# Designing a nanobody against a stress-response barrel protein

The target is a stress-response A/B barrel domain-containing protein from Talaromyces sect. Islandici, or possibly one domain of it.

Target sequence: MPIYHIVLFKLKEGAASEDKLKELATQAKGLIGTVPGLISLEANKPLASTAAAAQGYNAGLVAVLENEEALAGYTEKANNPTATKWREELVTESLVYDLVA

The site is largely helical, spanning the target's Glu23 to Leu31, the loop that follows through Val35, and a second stretch from Lys77 to Trp86. The binder is a 123-residue nanobody.

Starting sequence: QVQLQESGGGLVQAGGSLRLSCTASGRTFTIVKMGWFRQAPGKEREFVATVILLLGIEDYADSVKGRFTISRDNAKNTVYLQMNSLKPEDTAVYYCAARGPEDAGEPRAFRYWGQGTQVTVSS

Computed backbone of the complex, before any changes:
């Protein structure tokens, strides 16, 4: 019963925010093997050909977790003070949507 | 292309504290995660702690949780291991390790290693 943890973001304006998102997405790959039960993680900007349908969301991630316990562990680590400061600095809105497979 | 230099090891009495440092040089912009491993005589090298440098996400072996704290100073390309409440069982060579994004998946798959620093905890 994997969980597809989906987070969409509206980033604050500008190329600097996009560049920082790319750097943080690369860093976030380090969570694989650090968080028990995290199977995969991808984070990027929207596909250009369908971005008009994204309703202003201009970044997103999908993390695949083995179960709810893995999701709770992931969330605890992702909500540390440093990561929280990055979200406050870069993000104006977020949408969290968790699918059970 | 990355070199790691440890310091801060030594001899300390049980119950005492030490702080290890590891400074990275070279192509440090490629580093995503740094951490510490240790190896006692006659034992396999074991994981101690890691931190994801920009996100501040920490991970610890169960045997050190609550006693050891990993931290970093990204401006200095340095990570630290604060070791408190030391026990004779913590006696080991402590190795700094670092990795980039290319080896996702395996938590102990580190590309760069320091030469190690000896920590000896006497009873």
């Amino acid at each position: 019963m994997p969980i597809y943890h989906i987070v969409l973001f509206k980033l604050k304006e500008g190329a600097a925010s996009e560049d920082k998102l790319k750097e943080l997405a690369t860093q976030a790959k380090g969570l694989i093997g650090t968080v028990p039960g995290l199977i995969s993680l991808e984070a990027n900007k929207p596909l250009a050909s369908t971005a008009a349908a994204a309703q202003g969301y201009n970044a997103g991630l999908v993390a695949v977790l083995e179960n709810e316990e893995a999701l709770a562990g992931y969330t605890e680590k992702a909500n540390n003070p440093t990561a929280t400061k990055w979200r406050e600095e870069l993000v104006t809105e977020s949408l969290v949507y968790d699918l059970v497979a | 292309q990355v070199q790691l230099q440890e310091s801060g090891g030594g001899l300390v009495q049980a119950g005492g504290s030490l702080r290890l440092s590891c400074t990275a040089s070279g192509r440090t912009f490629t580093i995503v995660k740094m951490g510490w491993f240790r190896q006692a005589p006659g034992k396999e090298r074991e994981f101690v702690a890691t931190v994801i440098l920009l996100l501040g996400i920490e991970d610890y072996a169960d045997s050190v949780k609550g006693r050891f704290t990993i931290s970093r100073d990204n401006a200095k390309n340095t990570v630290y291991l604060q070791m408190n409440s030391l026990k004779p069982e913590d006696t080991a060579v402590y190795y700094c390790a670092a990795r980039g994004p290319e080896d996702a998946g395996e938590p102990r798959a580190f590309r760069y290693w320091g030469q190690g620093t000896q920590v000896t905890v006497s009873s």

Residues are numbered sequentially along each chain, without an antibody numbering scheme. All structures and outcomes here are computed, not measured. Each variant is compared with the parent, the best design so far, and every mutation is in the binder.

## CDR2 and its neighbors

What does isoleucine 52 to valine do? It is predicted to boost binding and is carried forward. Valine keeps isoleucine's contacts with the target's Gln27, Gly30 and Leu31 and adds Thr34. Nearby, binder Asp59 gains a salt bridge to target Lys77, suggesting that the shorter side chain lets the loop settle closer.

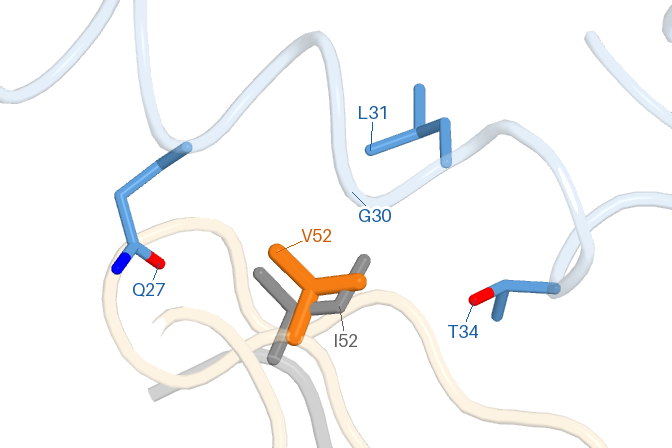
Isoleucine 52 to valine near Gln27, Gly30, Leu31 and Thr34, with the old side chain gray, the new one orange and target residues blue, as in all close-ups. Here and below, any dashes link polar atoms that lie close in one sampled model; some don't hold up in repeat predictions, and the text doesn't count them.

How does leucine 54 to arginine fare? Predicted binding is far weaker. Leucine lies against the target's Glu23, Leu24 and Gln27, while its backbone hydrogen-bonds to Gln27 and Trp86. Arginine yields no reliable model of the complex, so a poor fit for its long, charged side chain is only an inference.

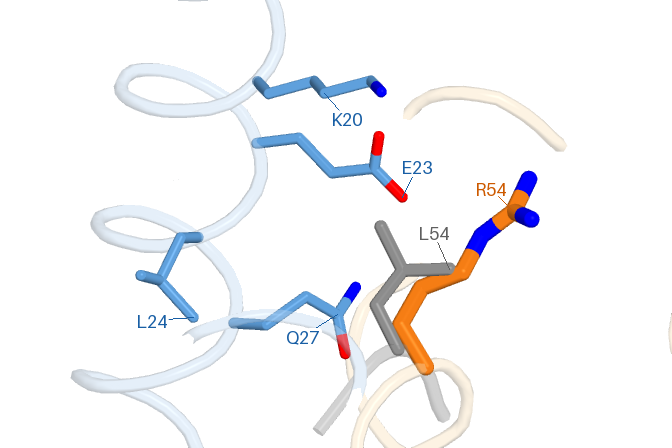
Leucine 54 to arginine, with target Lys20, Glu23, Leu24 and Gln27.

What about threonine 50 to asparagine together with aspartate 59 to isoleucine? The pair scores below the parent. Position 50 only grazes target Thr34 either way. Isoleucine touches Thr34 and Lys77 but cannot form aspartate's salt bridge to that lysine. This is a plausible cost, though neither mutation is tested alone.

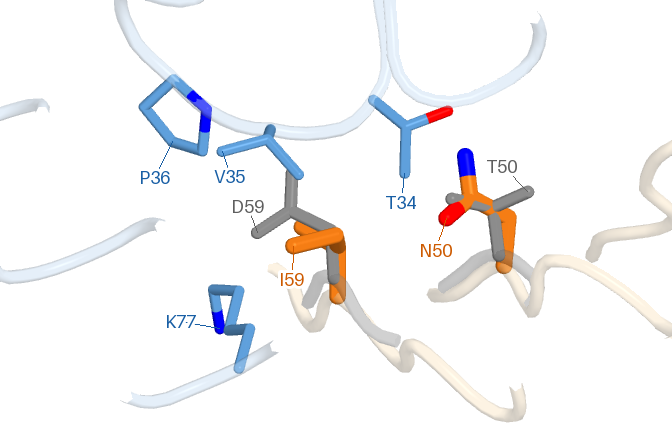
Threonine 50 to asparagine and aspartate 59 to isoleucine, with target Thr34, Val35, Pro36 and Lys77.

## CDR1 and CDR2 along the target's helix

What happens with lysine 33 to asparagine? Predicted binding is far stronger, and this variant becomes the parent. Lysine hydrogen-bonds to the target's Thr34 and the backbone of Gly30 and Ile32. Asparagine keeps the Thr34 bond and nestles against Gly30, while binder Val32 gains contact with Thr26 and Gly30. A compact polar residue probably allows a closer fit, since glycine has no side chain in the way.

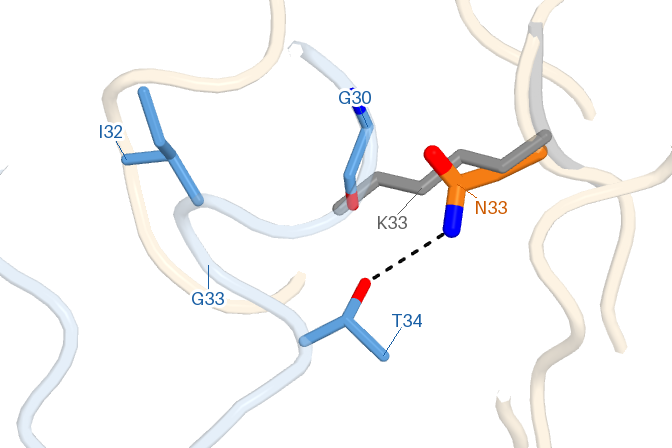
Lysine 33 to asparagine, with target Gly30, Ile32, Gly33 and Thr34.

And asparagine 33 to threonine? The calculation disfavors it. Threonine only brushes the target's Gly30 and Thr34, losing asparagine's hydrogen bond. Being small and polar seems insufficient without the right reach.

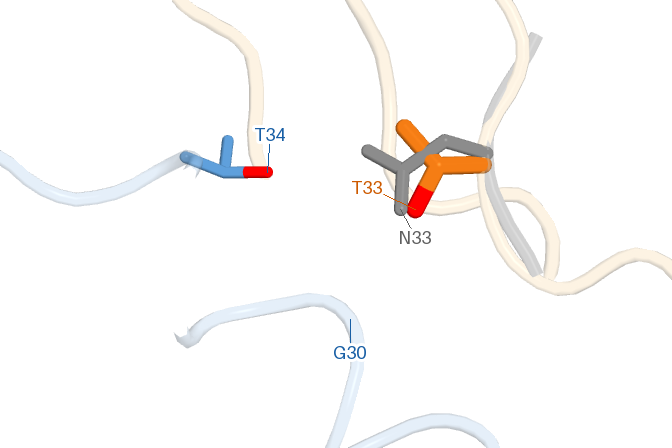
Asparagine 33 to threonine, with target Gly30 and Thr34.

Where does asparagine 33 to leucine land? It scores far below the parent. Leucine resembles asparagine in shape, but its side chain cannot hydrogen-bond to target Thr34, and the Gly30 contact disappears too. Binder Val52, Leu55 and Ile57 also lose contacts, suggesting that position 33 helps seat CDR2.

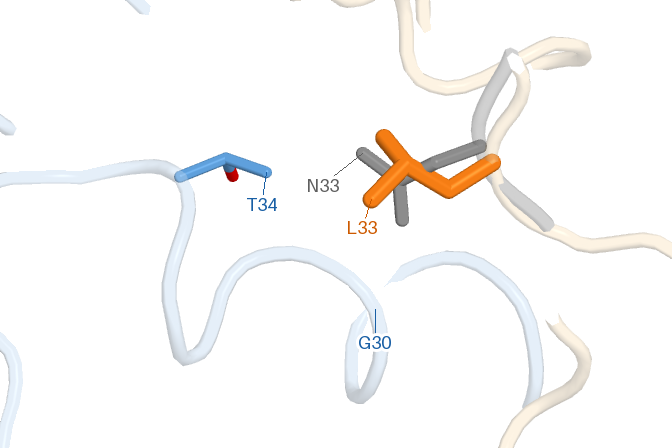
Asparagine 33 to leucine, with target Gly30 and Thr34.

What is the effect of valine 32 to phenylalanine? It is predicted to diminish binding sharply. The ring keeps the target's Gln27 and Gly30 but trades Thr26 for Lys29, and binder Pro101 loses touch with Thr26 and Lys29. It may be too bulky for the space between CDR3 and the helix.

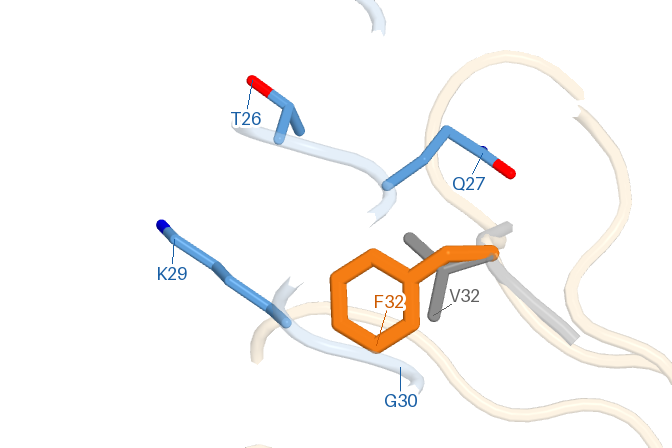
Valine 32 to phenylalanine, with target Thr26, Gln27, Lys29 and Gly30.

How does leucine 54 to glycine compare? Predicted binding is weaker. The backbone bond to target Gln27 survives, but the bond to Trp86 and leucine's packing against Glu23, Leu24 and Gln27 vanish. Binder Leu53 also loses its bond to Gln27. Leucine apparently both covers this patch and steadies the loop.

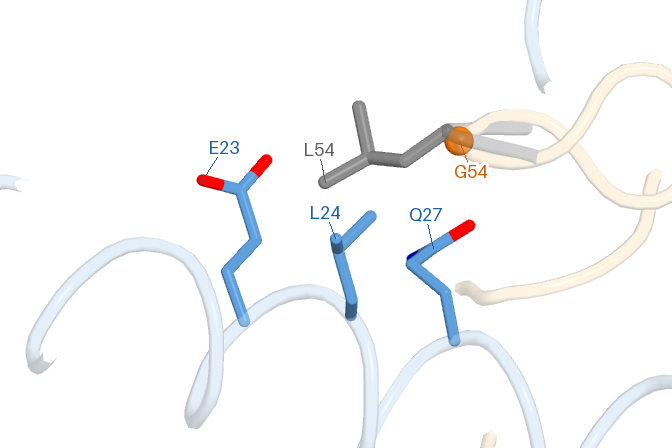
Leucine 54 to glycine, with target Glu23, Leu24 and Gln27.

What comes of valine 32 to isoleucine? It is predicted to be tolerated, with no clear gain, so valine stays. Isoleucine retains the target's Thr26, Gln27 and Gly30 and picks up Lys29 as binder Pro101 lets it go. One extra carbon seems to fit.

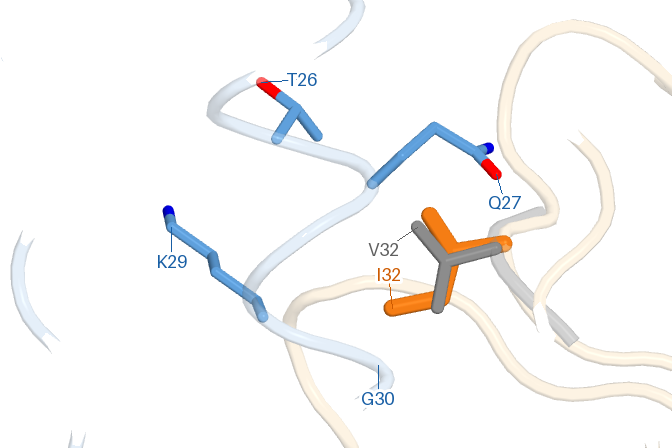
Valine 32 to isoleucine, with target Thr26, Gln27, Lys29 and Gly30.

## Around the target's Thr34 loop

What do isoleucine 57 to valine and alanine 104 to valine do together? They are predicted to be advantageous, and both are kept. Val57 still meets the target's Leu31 and Lys77 but gives up Ala78. In CDR3, Val104 rests against target Ile32, which alanine only skims. That hydrophobic contact may help, but the two effects cannot be separated.

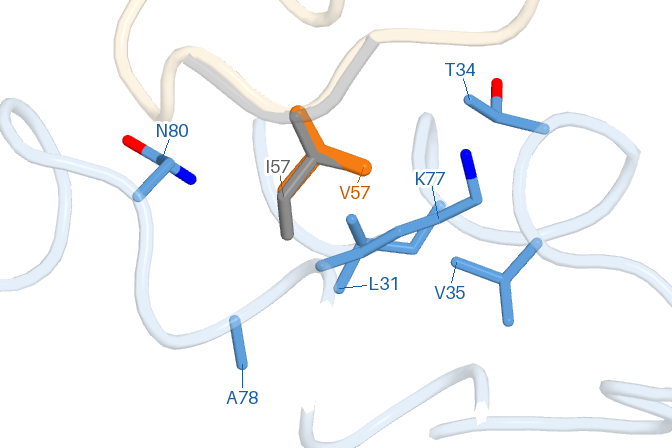
Isoleucine 57 to valine, with target Leu31, Thr34, Lys77, Ala78 and Asn80.

What about asparagine 33 to methionine? It is predicted to be severely damaging. Methionine touches target Thr34 but loses the hydrogen bonds that asparagine makes in this parent to Thr34 and the Gly30 backbone. Binder Val32 and Val52 also lose Gly30. Nonpolar contact appears a poor substitute here.

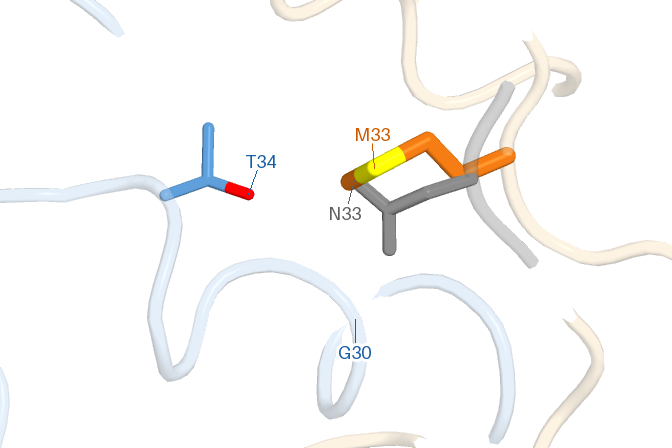
Asparagine 33 to methionine, with target Gly30 and Thr34.

How do isoleucine 31 to valine and aspartate 59 to glutamate fare as a pair? They score about level with the parent and are not kept. Position 31 bonds to target Gln27 through its backbone, which valine does equally. Glutamate preserves the Thr34 contact and Lys77 salt bridge, and also reaches Pro36.

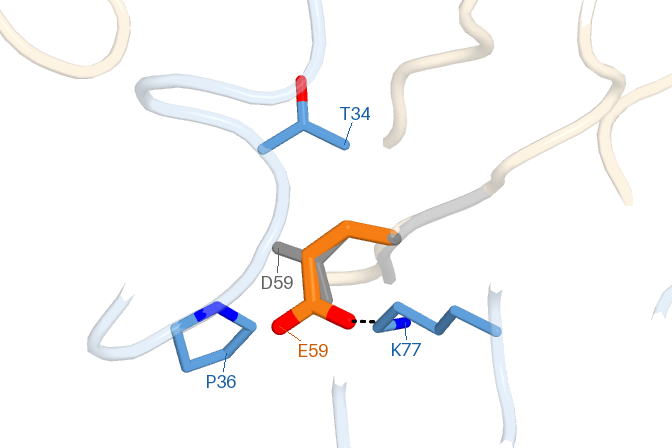
Aspartate 59 to glutamate, with target Thr34, Pro36 and Lys77.

## The side facing Lys77 to Thr82

What follows from glycine 56 to tyrosine? Predicted binding is much weaker. Glycine sits at the fringe of the target's Asn80 and Thr82. Tyrosine presses against Thr82, and the hydrogen bond from binder framework residue Arg72 to Thr82 is lost, as are binder Leu54's contact with Leu24 and Arg99's bond to Thr34. The ring may crowd the interface or strain a turn that suits glycine.

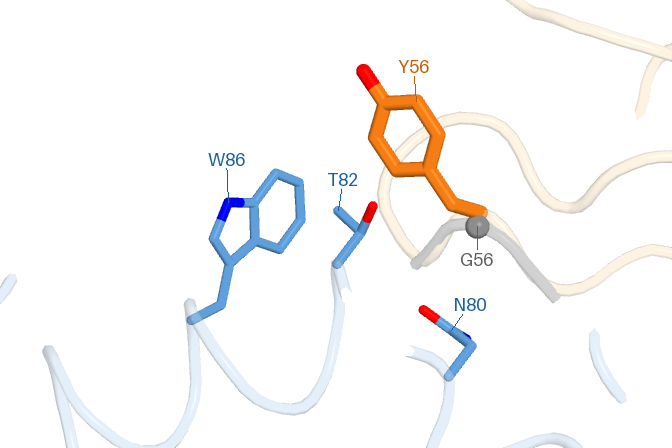
Glycine 56 to tyrosine, with target Asn80, Thr82 and Trp86.

And glycine 56 to phenylalanine? The calculation strongly disfavors it. This ring also meets target Thr82, and binder Arg72 and Leu54 lose the same contacts, while Asp59 loses its salt bridge. Tyrosine's hydroxyl is therefore unlikely to be the main problem.

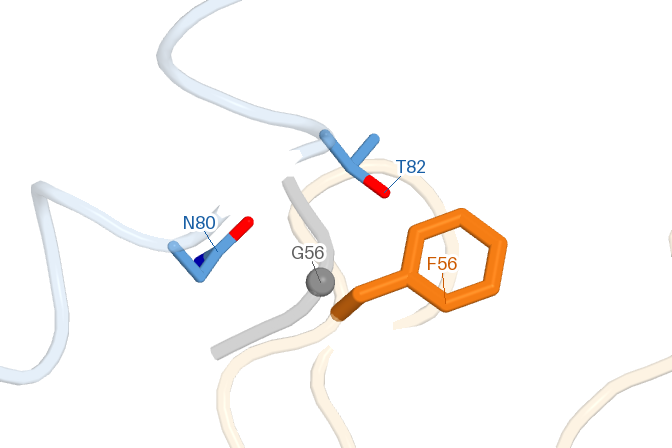
Glycine 56 to phenylalanine, with target Asn80 and Thr82.

What does glutamate 58 to aspartate do? Predicted binding is essentially unchanged, and glutamate stays. Either residue bonds to target Lys77 through its backbone, so side-chain length probably matters little.

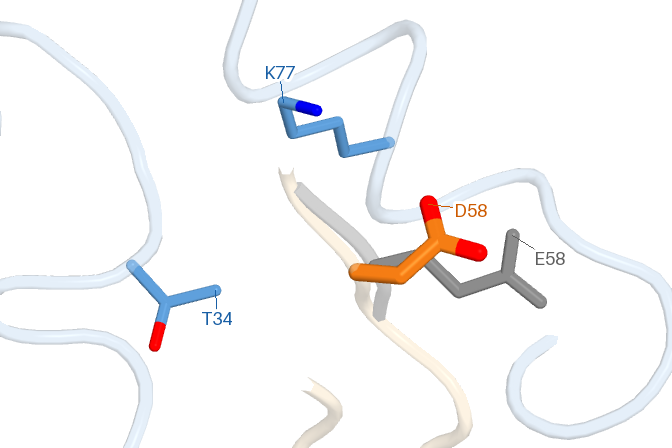
Glutamate 58 to aspartate, with target Thr34 and Lys77.

Where does valine 57 to threonine leave the design? It scores about the same, and the parent stands. Threonine shares valine's branched shape and its contacts with the target's Leu31 and Lys77, suggesting that a hydroxyl is acceptable here.

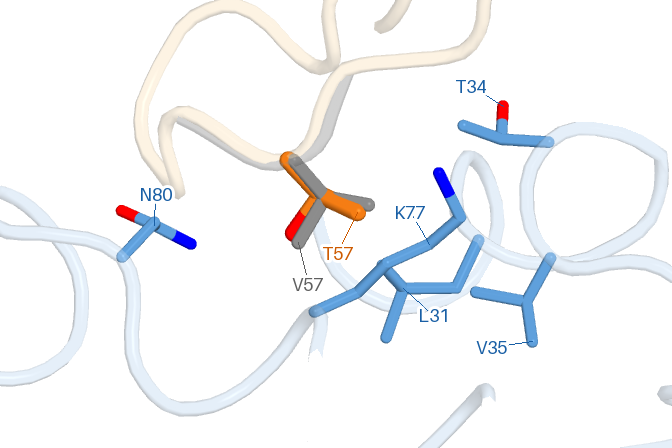
Valine 57 to threonine, with target Leu31, Thr34, Lys77 and Asn80.

## CDR3 beside the helix

What happens with proline 101 to alanine? It is predicted to be neutral and is not adopted. Alanine keeps proline's contact with target Lys29 and loses the one with Thr26, which seems to contribute little.

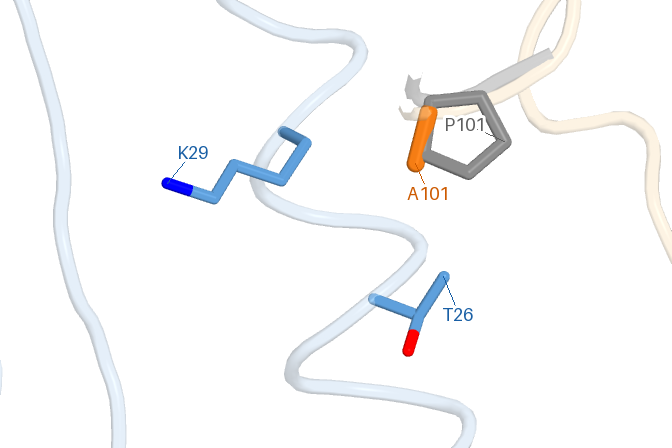
Proline 101 to alanine, with target Thr26 and Lys29.

## What this target wants

The best design combines isoleucine 52 to valine, lysine 33 to asparagine, isoleucine 57 to valine and alanine 104 to valine. It scores far above the start, with a confidently predicted interface.

Final sequence: QVQLQESGGGLVQAGGSLRLSCTASGRTFTIVNMGWFRQAPGKEREFVATVVLLLGVEDYADSVKGRFTISRDNAKNTVYLQMNSLKPEDTAVYYCAARGPEDVGEPRAFRYWGQGTQVTVSS

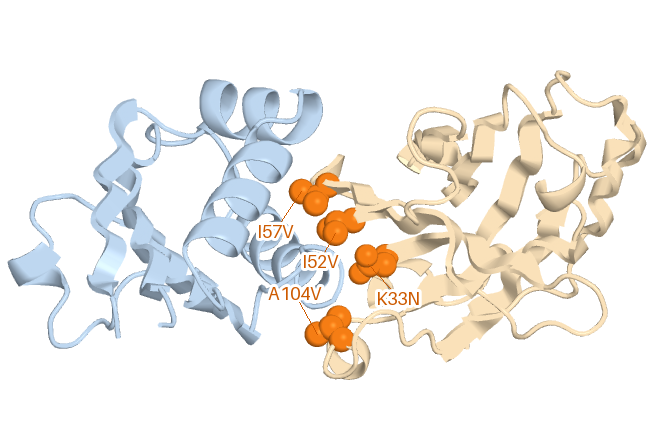
The final complex, with the target pale blue, the binder pale orange and side chains that differ from the start as orange spheres.

The predictions favor compact side chains against the target's helix from Gln27 to Leu31: valine at binder position 52, and valine or isoleucine at 32. At binder position 33 they prefer asparagine, which lies close to Gly30 and hydrogen-bonds to Thr34, over lysine, threonine, leucine or methionine.

The modelled interface also relies on binder Leu54 covering the patch around target Leu24, and on CDR2 backbone bonds to Gln27, Lys77, Asn80 and Trp86. An acidic residue at binder position 59 appears useful opposite Lys77, and valines at 57 and 104 are favored as a pair. Positions 31, 57, 58 and 101 accept the modest changes tried.

The calculations argue against phenylalanine at binder position 32, arginine or glycine at 54, and aromatic rings in place of Gly56.